# A minibinder against a bacterial helix-turn-helix protein

The surface this binder covers is largely helical and polar, lined with serine, threonine and asparagine side chains and several basic groups. It belongs to a bacterial helix-turn-helix domain-containing protein. The binder is a helical chain of 90 residues. All structures and outcomes here are computed predictions, not measurements.

Target sequence: RRHHPKNEPLMTDIRANEIATMLDKLMQEKSSYLDPDLTLATLSRKLCIPAKQISIAINLVHQKNISRVINDYRIEYAKRALLTSDESITQIMMSSGFQTKSNFNREFSRITGMTPTAFRKQYEGENKSNLNCST

Starting binder: MSEEELEFEELFEMLMNEFFDTVDASEEELKEFEEVIAELKKTKEFKEFMKEVVEEVDTVPEEEKDRVMKKYAADFKKMVFKKLKERRKQ

Predicted starting complex, target first:
Amino acid sequence: RRHHPKNEPLMTDIRANEIATMLDKLMQEKSSYLDPDLTLATLSRKLCIPAKQISIAINLVHQKNISRVINDYRIEYAKRALLTSDESITQIMMSSGFQTKSNFNREFSRITGMTPTAFRKQYEGENKSNLNCST
Amino acid sequence: MSEEELEFEELFEMLMNEFFDTVDASEEELKEFEEVIAELKKTKEFKEFMKEVVEEVDTVPEEEKDRVMKKYAADFKKMVFKKLKERRKQ
Repeated sequence: RRHHPKNEPLMTDIRANEIATMLDKLMQEKSSYLDPDLTLATLSRKLCIPAKQISIAINLVHQKNISRVINDYRIEYAKRALLTSDESITQIMMSSGFQTKSNFNREFSRITGMTPTAFRKQYEGENKSNLNCST
Repeated sequence: MSEEELEFEELFEMLMNEFFDTVDASEEELKEFEEVIAELKKTKEFKEFMKEVVEEVDTVPEEEKDRVMKKYAADFKKMVFKKLKERRKQ
């Protein structure tokens, strides 16, 4: 039987990047992060990859847990919507995959350091026209 | 970060998401909940609770993990509200 050294990494950088790429493709092509029921278990089933391997790969590539990565996608969507539209904070929350204002505001503050209202107010005039043109 | 620390953080964040999906908190209430949870995290009771969560999640099939986490999210919610009541009484 072959025996691997104790200090061998749990996953190669190549494999970790493959998993991270598969996750990003799923997020981009299906906008999967907009589904409020998306979980690590759901991702495991959709990608046909064990949940622990997804978690390890994402940690190696992004230094984050998968729950935070999912919400990062959601909040980046929300940030763009806040700057490119006049939709209400509540409408943007719902379209971003959050079920409640509580969780949305918590995650928005964690990621940006600001409330959604303050974010929109601070950046509204600086980037609104350019964001519409470049997307 | 170690695999154990990563799993702890993953499961804790899942509990947080489930908790904040069950409450309709104002911005002021959000701050209070976050402070209560930060205090709760320091307790031995909470650390023992999380050890139990990790152990059970590691033993169940993948398809049962969402159900198990919802069960523990209900327990987490009870712990948070108990701590909140204690804090408000001073």

At the start, the binder's first helix runs from target Ser55 and Asn59, past Asn71, to Asn103 and Arg106. The following loop hydrogen-bonds to target Ser102. Every substitution is in the binder, and each variant is compared with the parent sequence, the best design up to that point.

## Aspartate 21 to asparagine, alanine 25 to valine, glutamate 34 to histidine

This variant ranks far lower, with no reliable binding pose. In the parent, Asp21 hydrogen-bonds to target Asn103, the Ala25 backbone bonds to target Ser102, and Glu34 grazes target Arg106. A branched valine might disturb the loop, but the three substitutions cannot be separated.

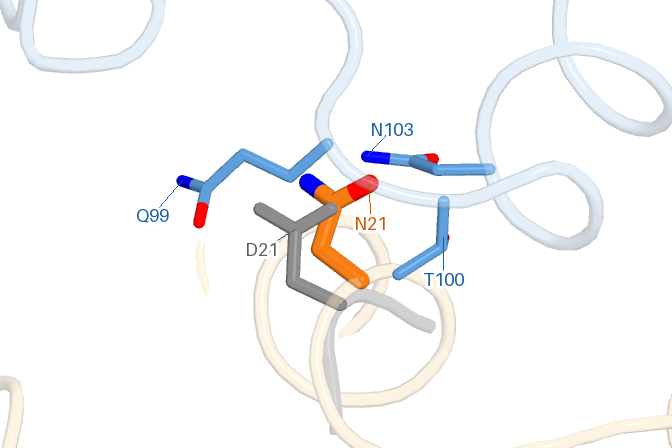
Aspartate 21 to asparagine, overlaid on the parent pose near target Gln99, Thr100 and Asn103, with the old side chain gray, the new one orange and target residues blue. Each close-up shows one of several predicted models, with close polar atoms joined by dashes; the description keeps to bonds found in a majority of the models.

## Phenylalanine 20 to isoleucine

The predicted effect is strongly negative. Phe20, in the first helix, lies against target Ser102, Asn103 and Arg106, and its backbone bonds to target Thr100. With isoleucine the complex becomes uncertain, suggesting that a short, branched group cannot replace the broad aromatic face.

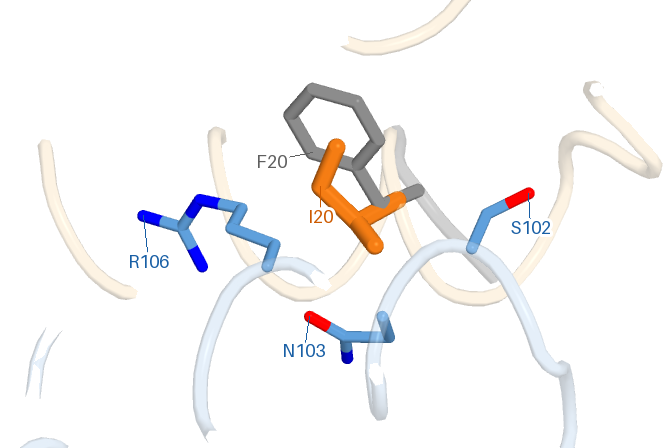
Phenylalanine 20 to isoleucine, overlaid on the parent pose beside target Ser102, Asn103 and Arg106.

## Asparagine 17 to methionine

Methionine ranks much lower and yields no convincing pose. One helical turn before position 20, Asn17 hydrogen-bonds to target Asn71, Asn103 and Arg106. An amide both donates and accepts hydrogen bonds, and a thioether probably leaves these polar partners unsatisfied.

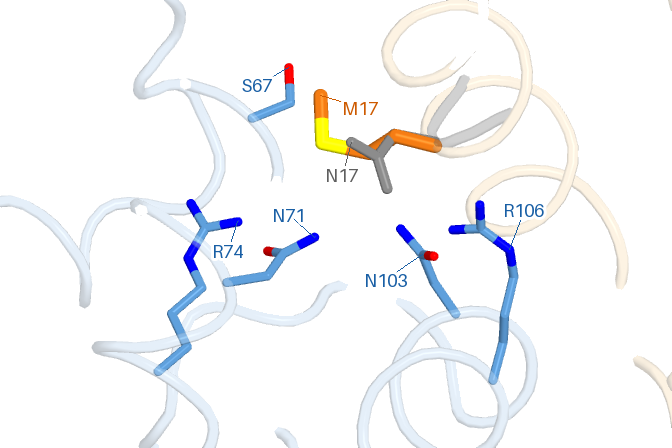
Asparagine 17 to methionine, overlaid on the parent pose among target Asn71, Asn103 and Arg106.

## Leucine 6 to isoleucine, phenylalanine 20 to tryptophan, aspartate 24 to glutamate

Together these rank higher and become the parent sequence. Ile6 keeps leucine's contacts with target Ser55, Ile56 and Asn59. Trp20 retains the backbone bond and lies against target Asn103 and Arg106, though no longer Ser102. In the loop, Glu24 reaches target Thr100, where aspartate only brushed Ser102.

Binder Glu10 also gains contacts with target Leu40 and Ser67, while binder Glu13 and Asn17 lose their polar links to target Arg106. A larger ring and a longer loop side chain may both help, but neither is tested alone.

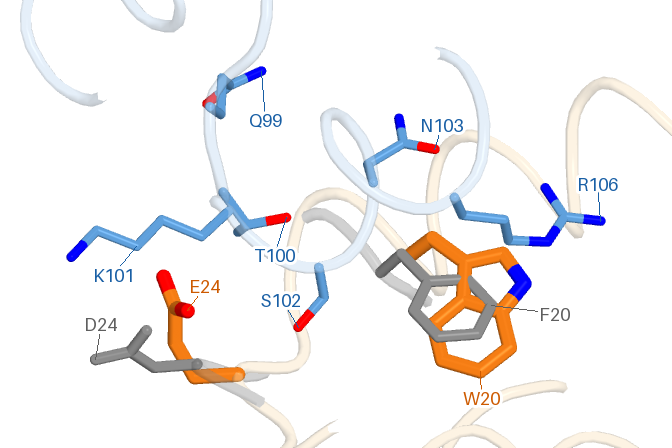
Phenylalanine 20 to tryptophan and aspartate 24 to glutamate, with target Thr100, Ser102, Asn103 and Arg106.

## Glutamate 13 to tyrosine

The ranking falls sharply, and the binder has no dependable placement. Glu13, midway along the first helix, rests against target Asn65 in this parent. Tyrosine may be too bulky here, or the charge may matter near target Arg68.

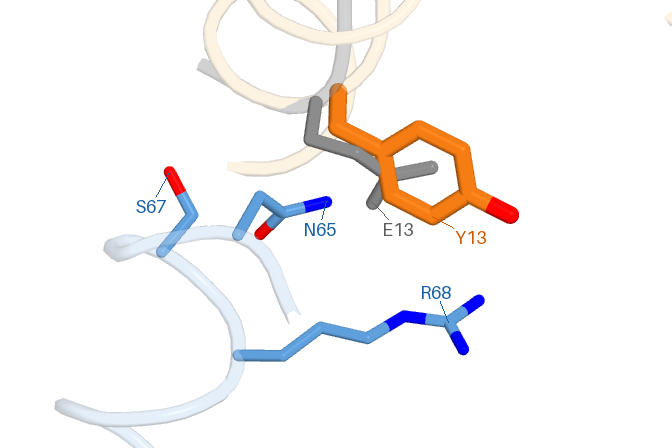
Glutamate 13 to tyrosine, overlaid on the parent pose near target Asn65, Ser67 and Arg68.

## Glutamate 62 to glutamine

The predicted effect is negative. Both side chains, on the fourth helix, only skim target Ala41, Ser44 and Ala51, while distant binder Asp21 loses its packing against target Asn103. Removing the charge may be the cost, though the local contacts do not explain it.

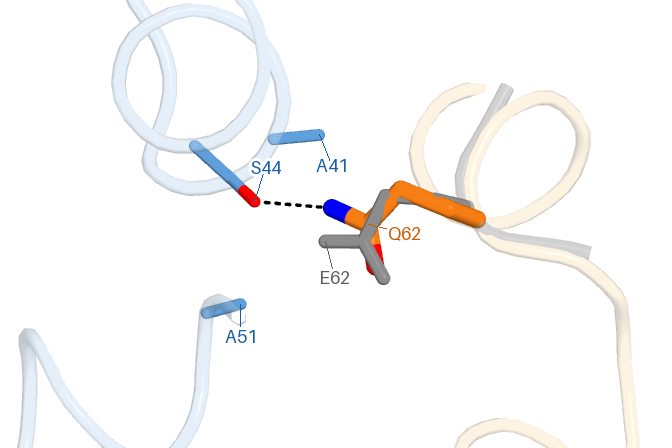
Glutamate 62 to glutamine, facing target Ala41, Ser44 and Ala51.

## Leucine 30 to lysine

This substitution ranks far lower, leaving the pose unresolved. Leu30, in the second helix, makes only glancing contact with target Ser102. Lysine would bring positive charge toward target Lys101 and Arg106, so repulsion is plausible, as is poorer packing within the binder.

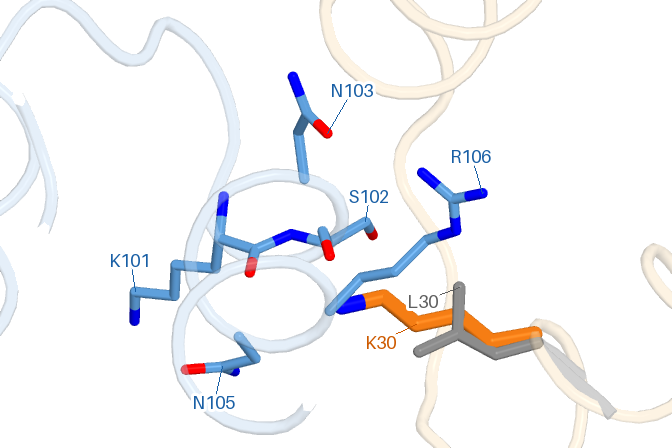
Leucine 30 to lysine, overlaid on the parent pose near target Lys101, Ser102 and Arg106.

## Glutamate 3 to leucine, aspartate 21 to threonine

The pair has a large negative predicted effect, and no reliable pose remains. At opposite ends of the first helix, Glu3 touches target Ile56, while Asp21 contacts target Gln99 and hydrogen-bonds to Asn103. Threonine may not reproduce that bond and suits helices poorly, but either substitution could be responsible.

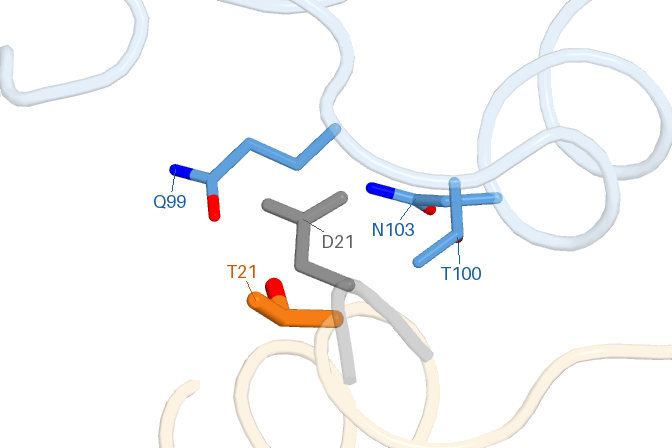
Aspartate 21 to threonine, with target Gln99, Thr100 and Asn103.

## Glutamate 62 to aspartate

Aspartate ranks higher and is carried forward. The shorter acid gives up glutamate's faint contacts and has no persistent target partner. Elsewhere, binder Trp20 gains contact with target Ser102, and binder Glu13 recovers its salt bridge to target Arg106, although it also approaches the like-charged target Glu107. The benefit may be indirect, through how the binder sits.

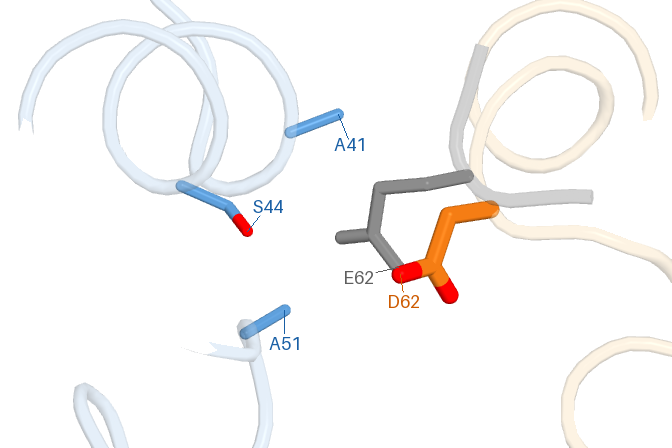
Glutamate 62 to aspartate, with target Ala41, Ser44 and Ala51.

## Glutamate 13 to tyrosine, methionine 14 to leucine

This variant ranks much lower and lacks a trustworthy pose. Parent Glu13 now contacts target Asn65, Ser67 and Arg68 as well as pairing with Arg106, and Met14 lies against target Leu40. Tyrosine alone was already costly, so this says little about leucine.

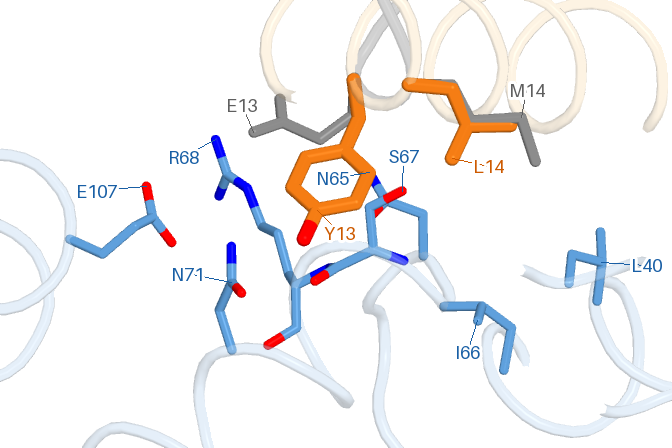
Glutamate 13 to tyrosine and methionine 14 to leucine, overlaid on the parent pose near target Leu40, Asn65, Ser67 and Arg68.

## Glutamate 7 to glutamine, tryptophan 20 to leucine, threonine 22 to histidine

The predicted effect is heavily negative, with no settled complex. Glu7 and Thr22 only graze target Lys52 and Thr100, respectively, whereas Trp20 covers target Ser102, Asn103 and Arg106. Given the isoleucine result, losing the aromatic ring is the leading suspect, although it is not isolated here.

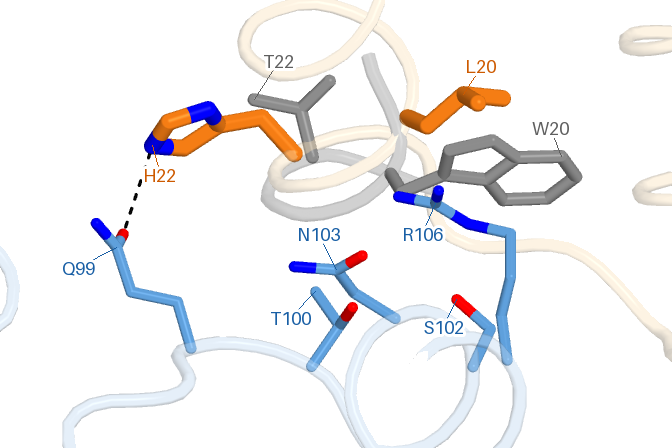
Tryptophan 20 to leucine and threonine 22 to histidine, with target Thr100, Ser102, Asn103 and Arg106.

## Methionine 16 to valine, aspartate 21 to asparagine

The combination ranks higher and becomes the new parent. Val16, like methionine, scarcely reaches target Arg106. Asn21 preserves the contact with target Gln99 and the hydrogen bond to Asn103, so that bond needs no charge.

Nearby, binder Glu24 gains hydrogen bonds to target Ser102 and to the backbone of Lys101 and Ser102. Binder Glu13 moves away from target Ser67, Arg68 and Glu107. The better-anchored loop may explain the gain, though neither substitution can take sole credit. Asn21, also present in the first variant, is evidently acceptable in this background.

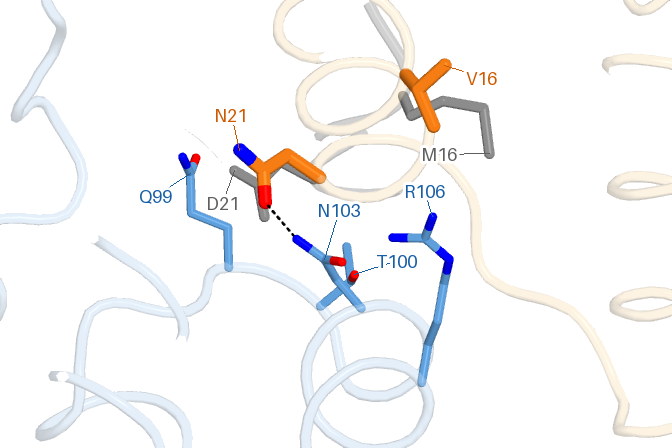
Aspartate 21 to asparagine and methionine 16 to valine, with target Gln99, Asn103 and Arg106.

## Glutamate 10 to tyrosine

Tyrosine ranks far lower. Glu10, in the first helix, fits against target Leu40, Asn65 and Ile66 and hydrogen-bonds to Ser55 and the Ile66 backbone. The ring touches only target Leu40 and Ser55 and makes neither bond. Binder Glu3, Ile6 and Asn17 each lose a contact too, suggesting that the helix is displaced.

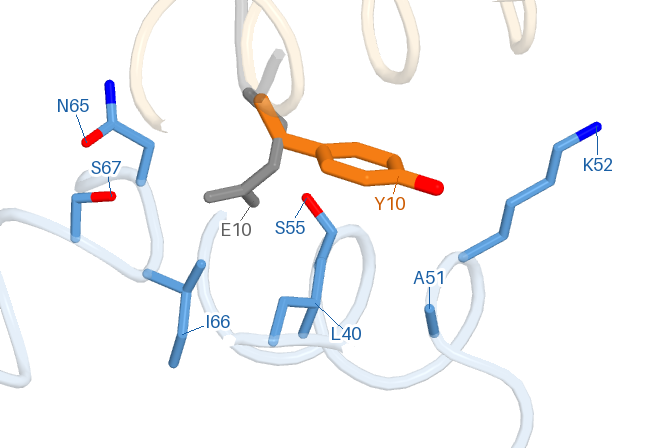
Glutamate 10 to tyrosine, with target Leu40, Ser55, Asn65 and Ile66.

## Glutamate 13 to leucine

Here the predicted effect is large and negative. Leucine touches target Asn65 just as glutamate does, so the contacts do not account for it. With tyrosine also unfavorable, the carboxylate seems a likelier requirement than size, perhaps because target Arg68 and Arg106 are nearby.

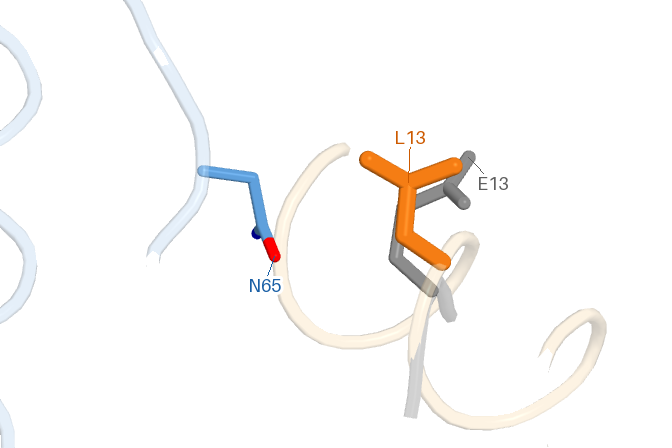
Glutamate 13 to leucine, beside target Asn65.

## Glutamate 3 to leucine, glutamate 9 to aspartate, glutamate 13 to alanine

These substitutions rank much lower, and the pose becomes uncertain. Parent Glu3 contacts target Ile56, Glu13 contacts target Asn65, and Glu9 just brushes that same asparagine. The result fits a need for acid at position 13, but Leu3 has also appeared only in low-ranking combinations, so the cause stays open.

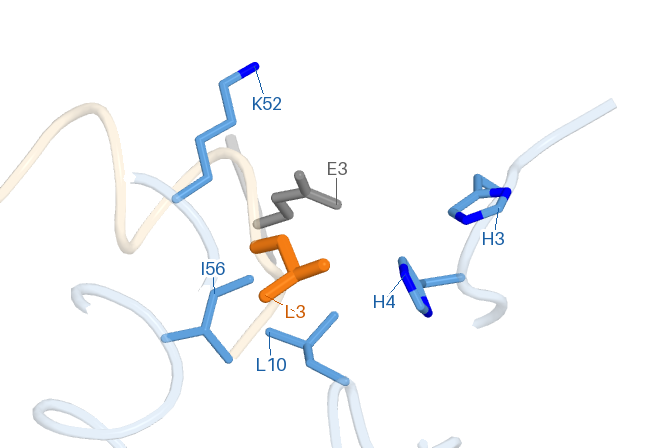
Glutamate 3 to leucine, overlaid on the parent pose near target Leu10, Lys52 and Ile56.

## Lysine 65 to glutamine

The predicted effect is positive, and glutamine joins the parent sequence. Lys65, on the fourth helix, has no lasting target contact, whereas Gln65 lightly meets target Leu40, Ala41 and Ala51. Binder Asp62 now packs against target Ala51 and bonds to its backbone, while binder Ile6 leaves target Ser55. A shorter, neutral side chain probably lets this helix settle closer.

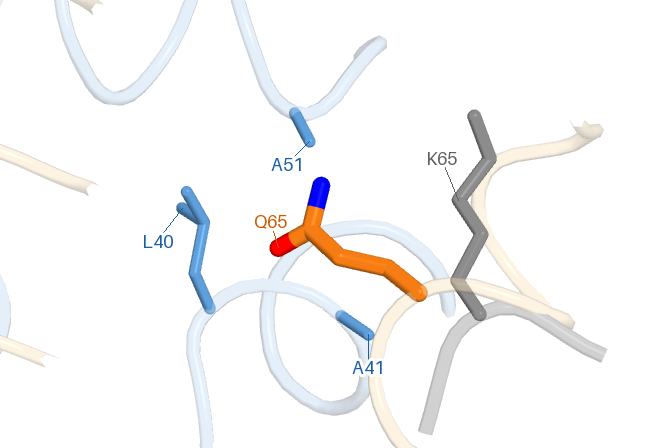
Lysine 65 to glutamine, with target Leu40, Ala41 and Ala51.

## Glutamate 24 to histidine, leucine 30 to glutamate, glutamate 34 to serine

This set ranks lower. His24 still touches target Thr100 but loses glutamate's hydrogen bonds to Lys101 and Ser102. Glu30 keeps leucine's contact with target Ser102 and adds a hydrogen bond, while Ser34 no longer reaches target Arg106. The new bond apparently fails to offset the losses, though individual effects are unknown.

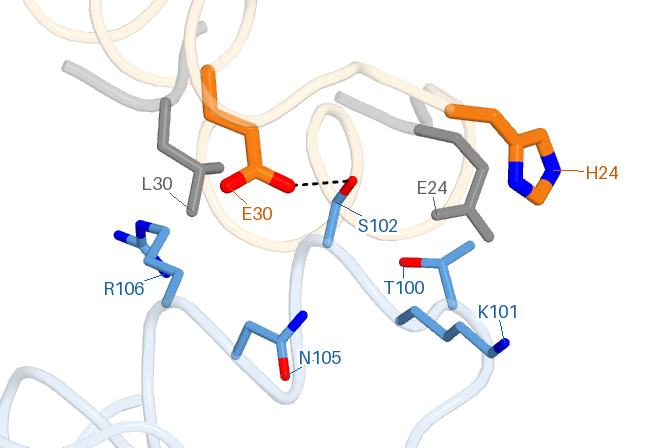
Glutamate 24 to histidine and leucine 30 to glutamate, with target Thr100, Lys101 and Ser102.

## Methionine 1 to aspartate, glutamate 10 to glutamine, aspartate 62 to serine

The net predicted effect is negative. Either terminal residue only grazes target Leu10 and Asn59. Gln10 keeps the bond to the target Ile66 backbone but loses Ser55. Ser62 gives up aspartate's hydrogen bonds to target Ser44 and Ala51. Binder Asp66 gains a salt bridge to target Arg45 and binder Ile6 regains target Ser55, but the lost bonds seem to matter more.

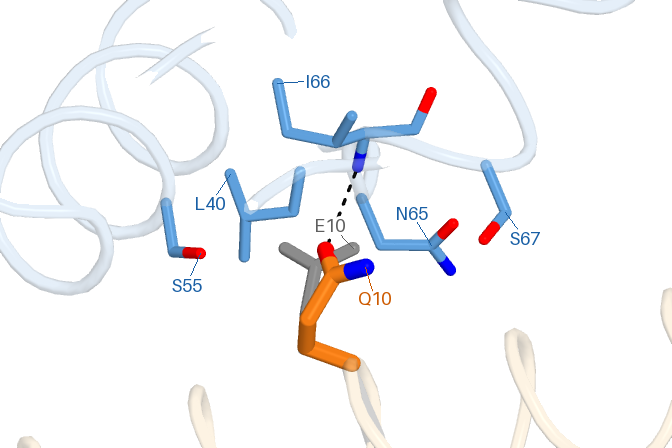
Glutamate 10 to glutamine, with target Leu40, Ser55, Asn65 and Ile66.

## Aspartate 66 to isoleucine

Isoleucine ranks far lower. Asp66, on the fourth helix, hydrogen-bonds to target Thr39, whereas the hydrocarbon only skims target Thr39 and Ala41. Binder Asp62 also loses its hold on target Ala51. Although binder Glu13 gains a salt bridge to target Arg68 and binder Ile6 contacts target Ser55, losing this helix's polar attachments appears decisive.

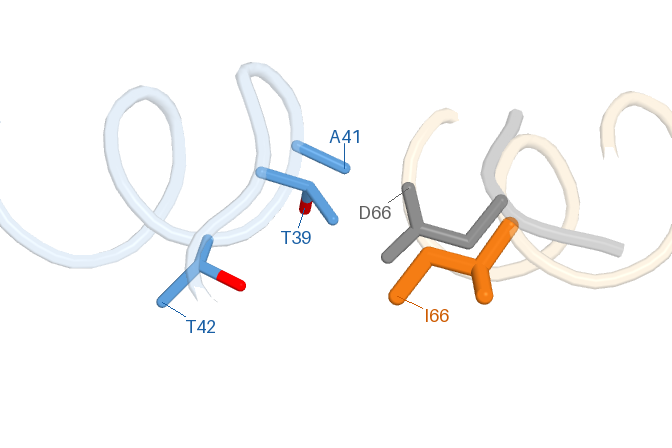
Aspartate 66 to isoleucine, with target Thr39, Ala41 and Thr42.

## The resulting design

The best design is the variant that introduces Gln65. It also carries Ile6, Val16, Trp20, Asn21, Glu24 and Asp62, ranks far higher than the start, and has a confidently predicted interface.

Final binder: MSEEEIEFEELFEMLVNEFWNTVEASEEELKEFEEVIAELKKTKEFKEFMKEVVEEVDTVPDEEQDRVMKKYAADFKKMVFKKLKERRKQ

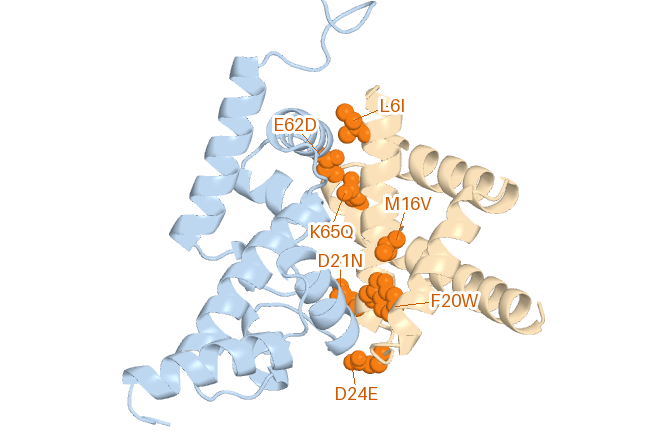
The final complex, with the target pale blue, the binder pale orange and side chains that differ from the start as orange spheres.

## What this target wants

The predictions favor a first helix with well-placed polar groups and one aromatic side chain. Binder Glu10 bonds to target Ser55 and the Ile66 backbone, and binder Asn17 bridges target Asn71 and Asn103. Position 13 prefers glutamate despite its sparse contacts. Position 20 favors an aromatic ring over target Ser102, Asn103 and Arg106, with asparagine or aspartate at position 21 bonding to Asn103.

In the binder's loop, Glu24 and the backbone of Val23 and Ala25 hold target Ser102. On the fourth helix, the predictions favor aspartate at 62, facing target Ser44 and Ala51, aspartate at 66, facing target Thr39, and glutamine over lysine at 65. Binder Glu7 and Asp58 form modelled salt bridges with target Lys52, though neither is tested alone.

The predictions disfavor hydrophobic replacements at binder positions 10, 13, 17 and 66, an aliphatic side chain at 20, and lysine at 30. On this polar surface, they generally favor keeping hydrogen bonds over adding hydrophobic bulk.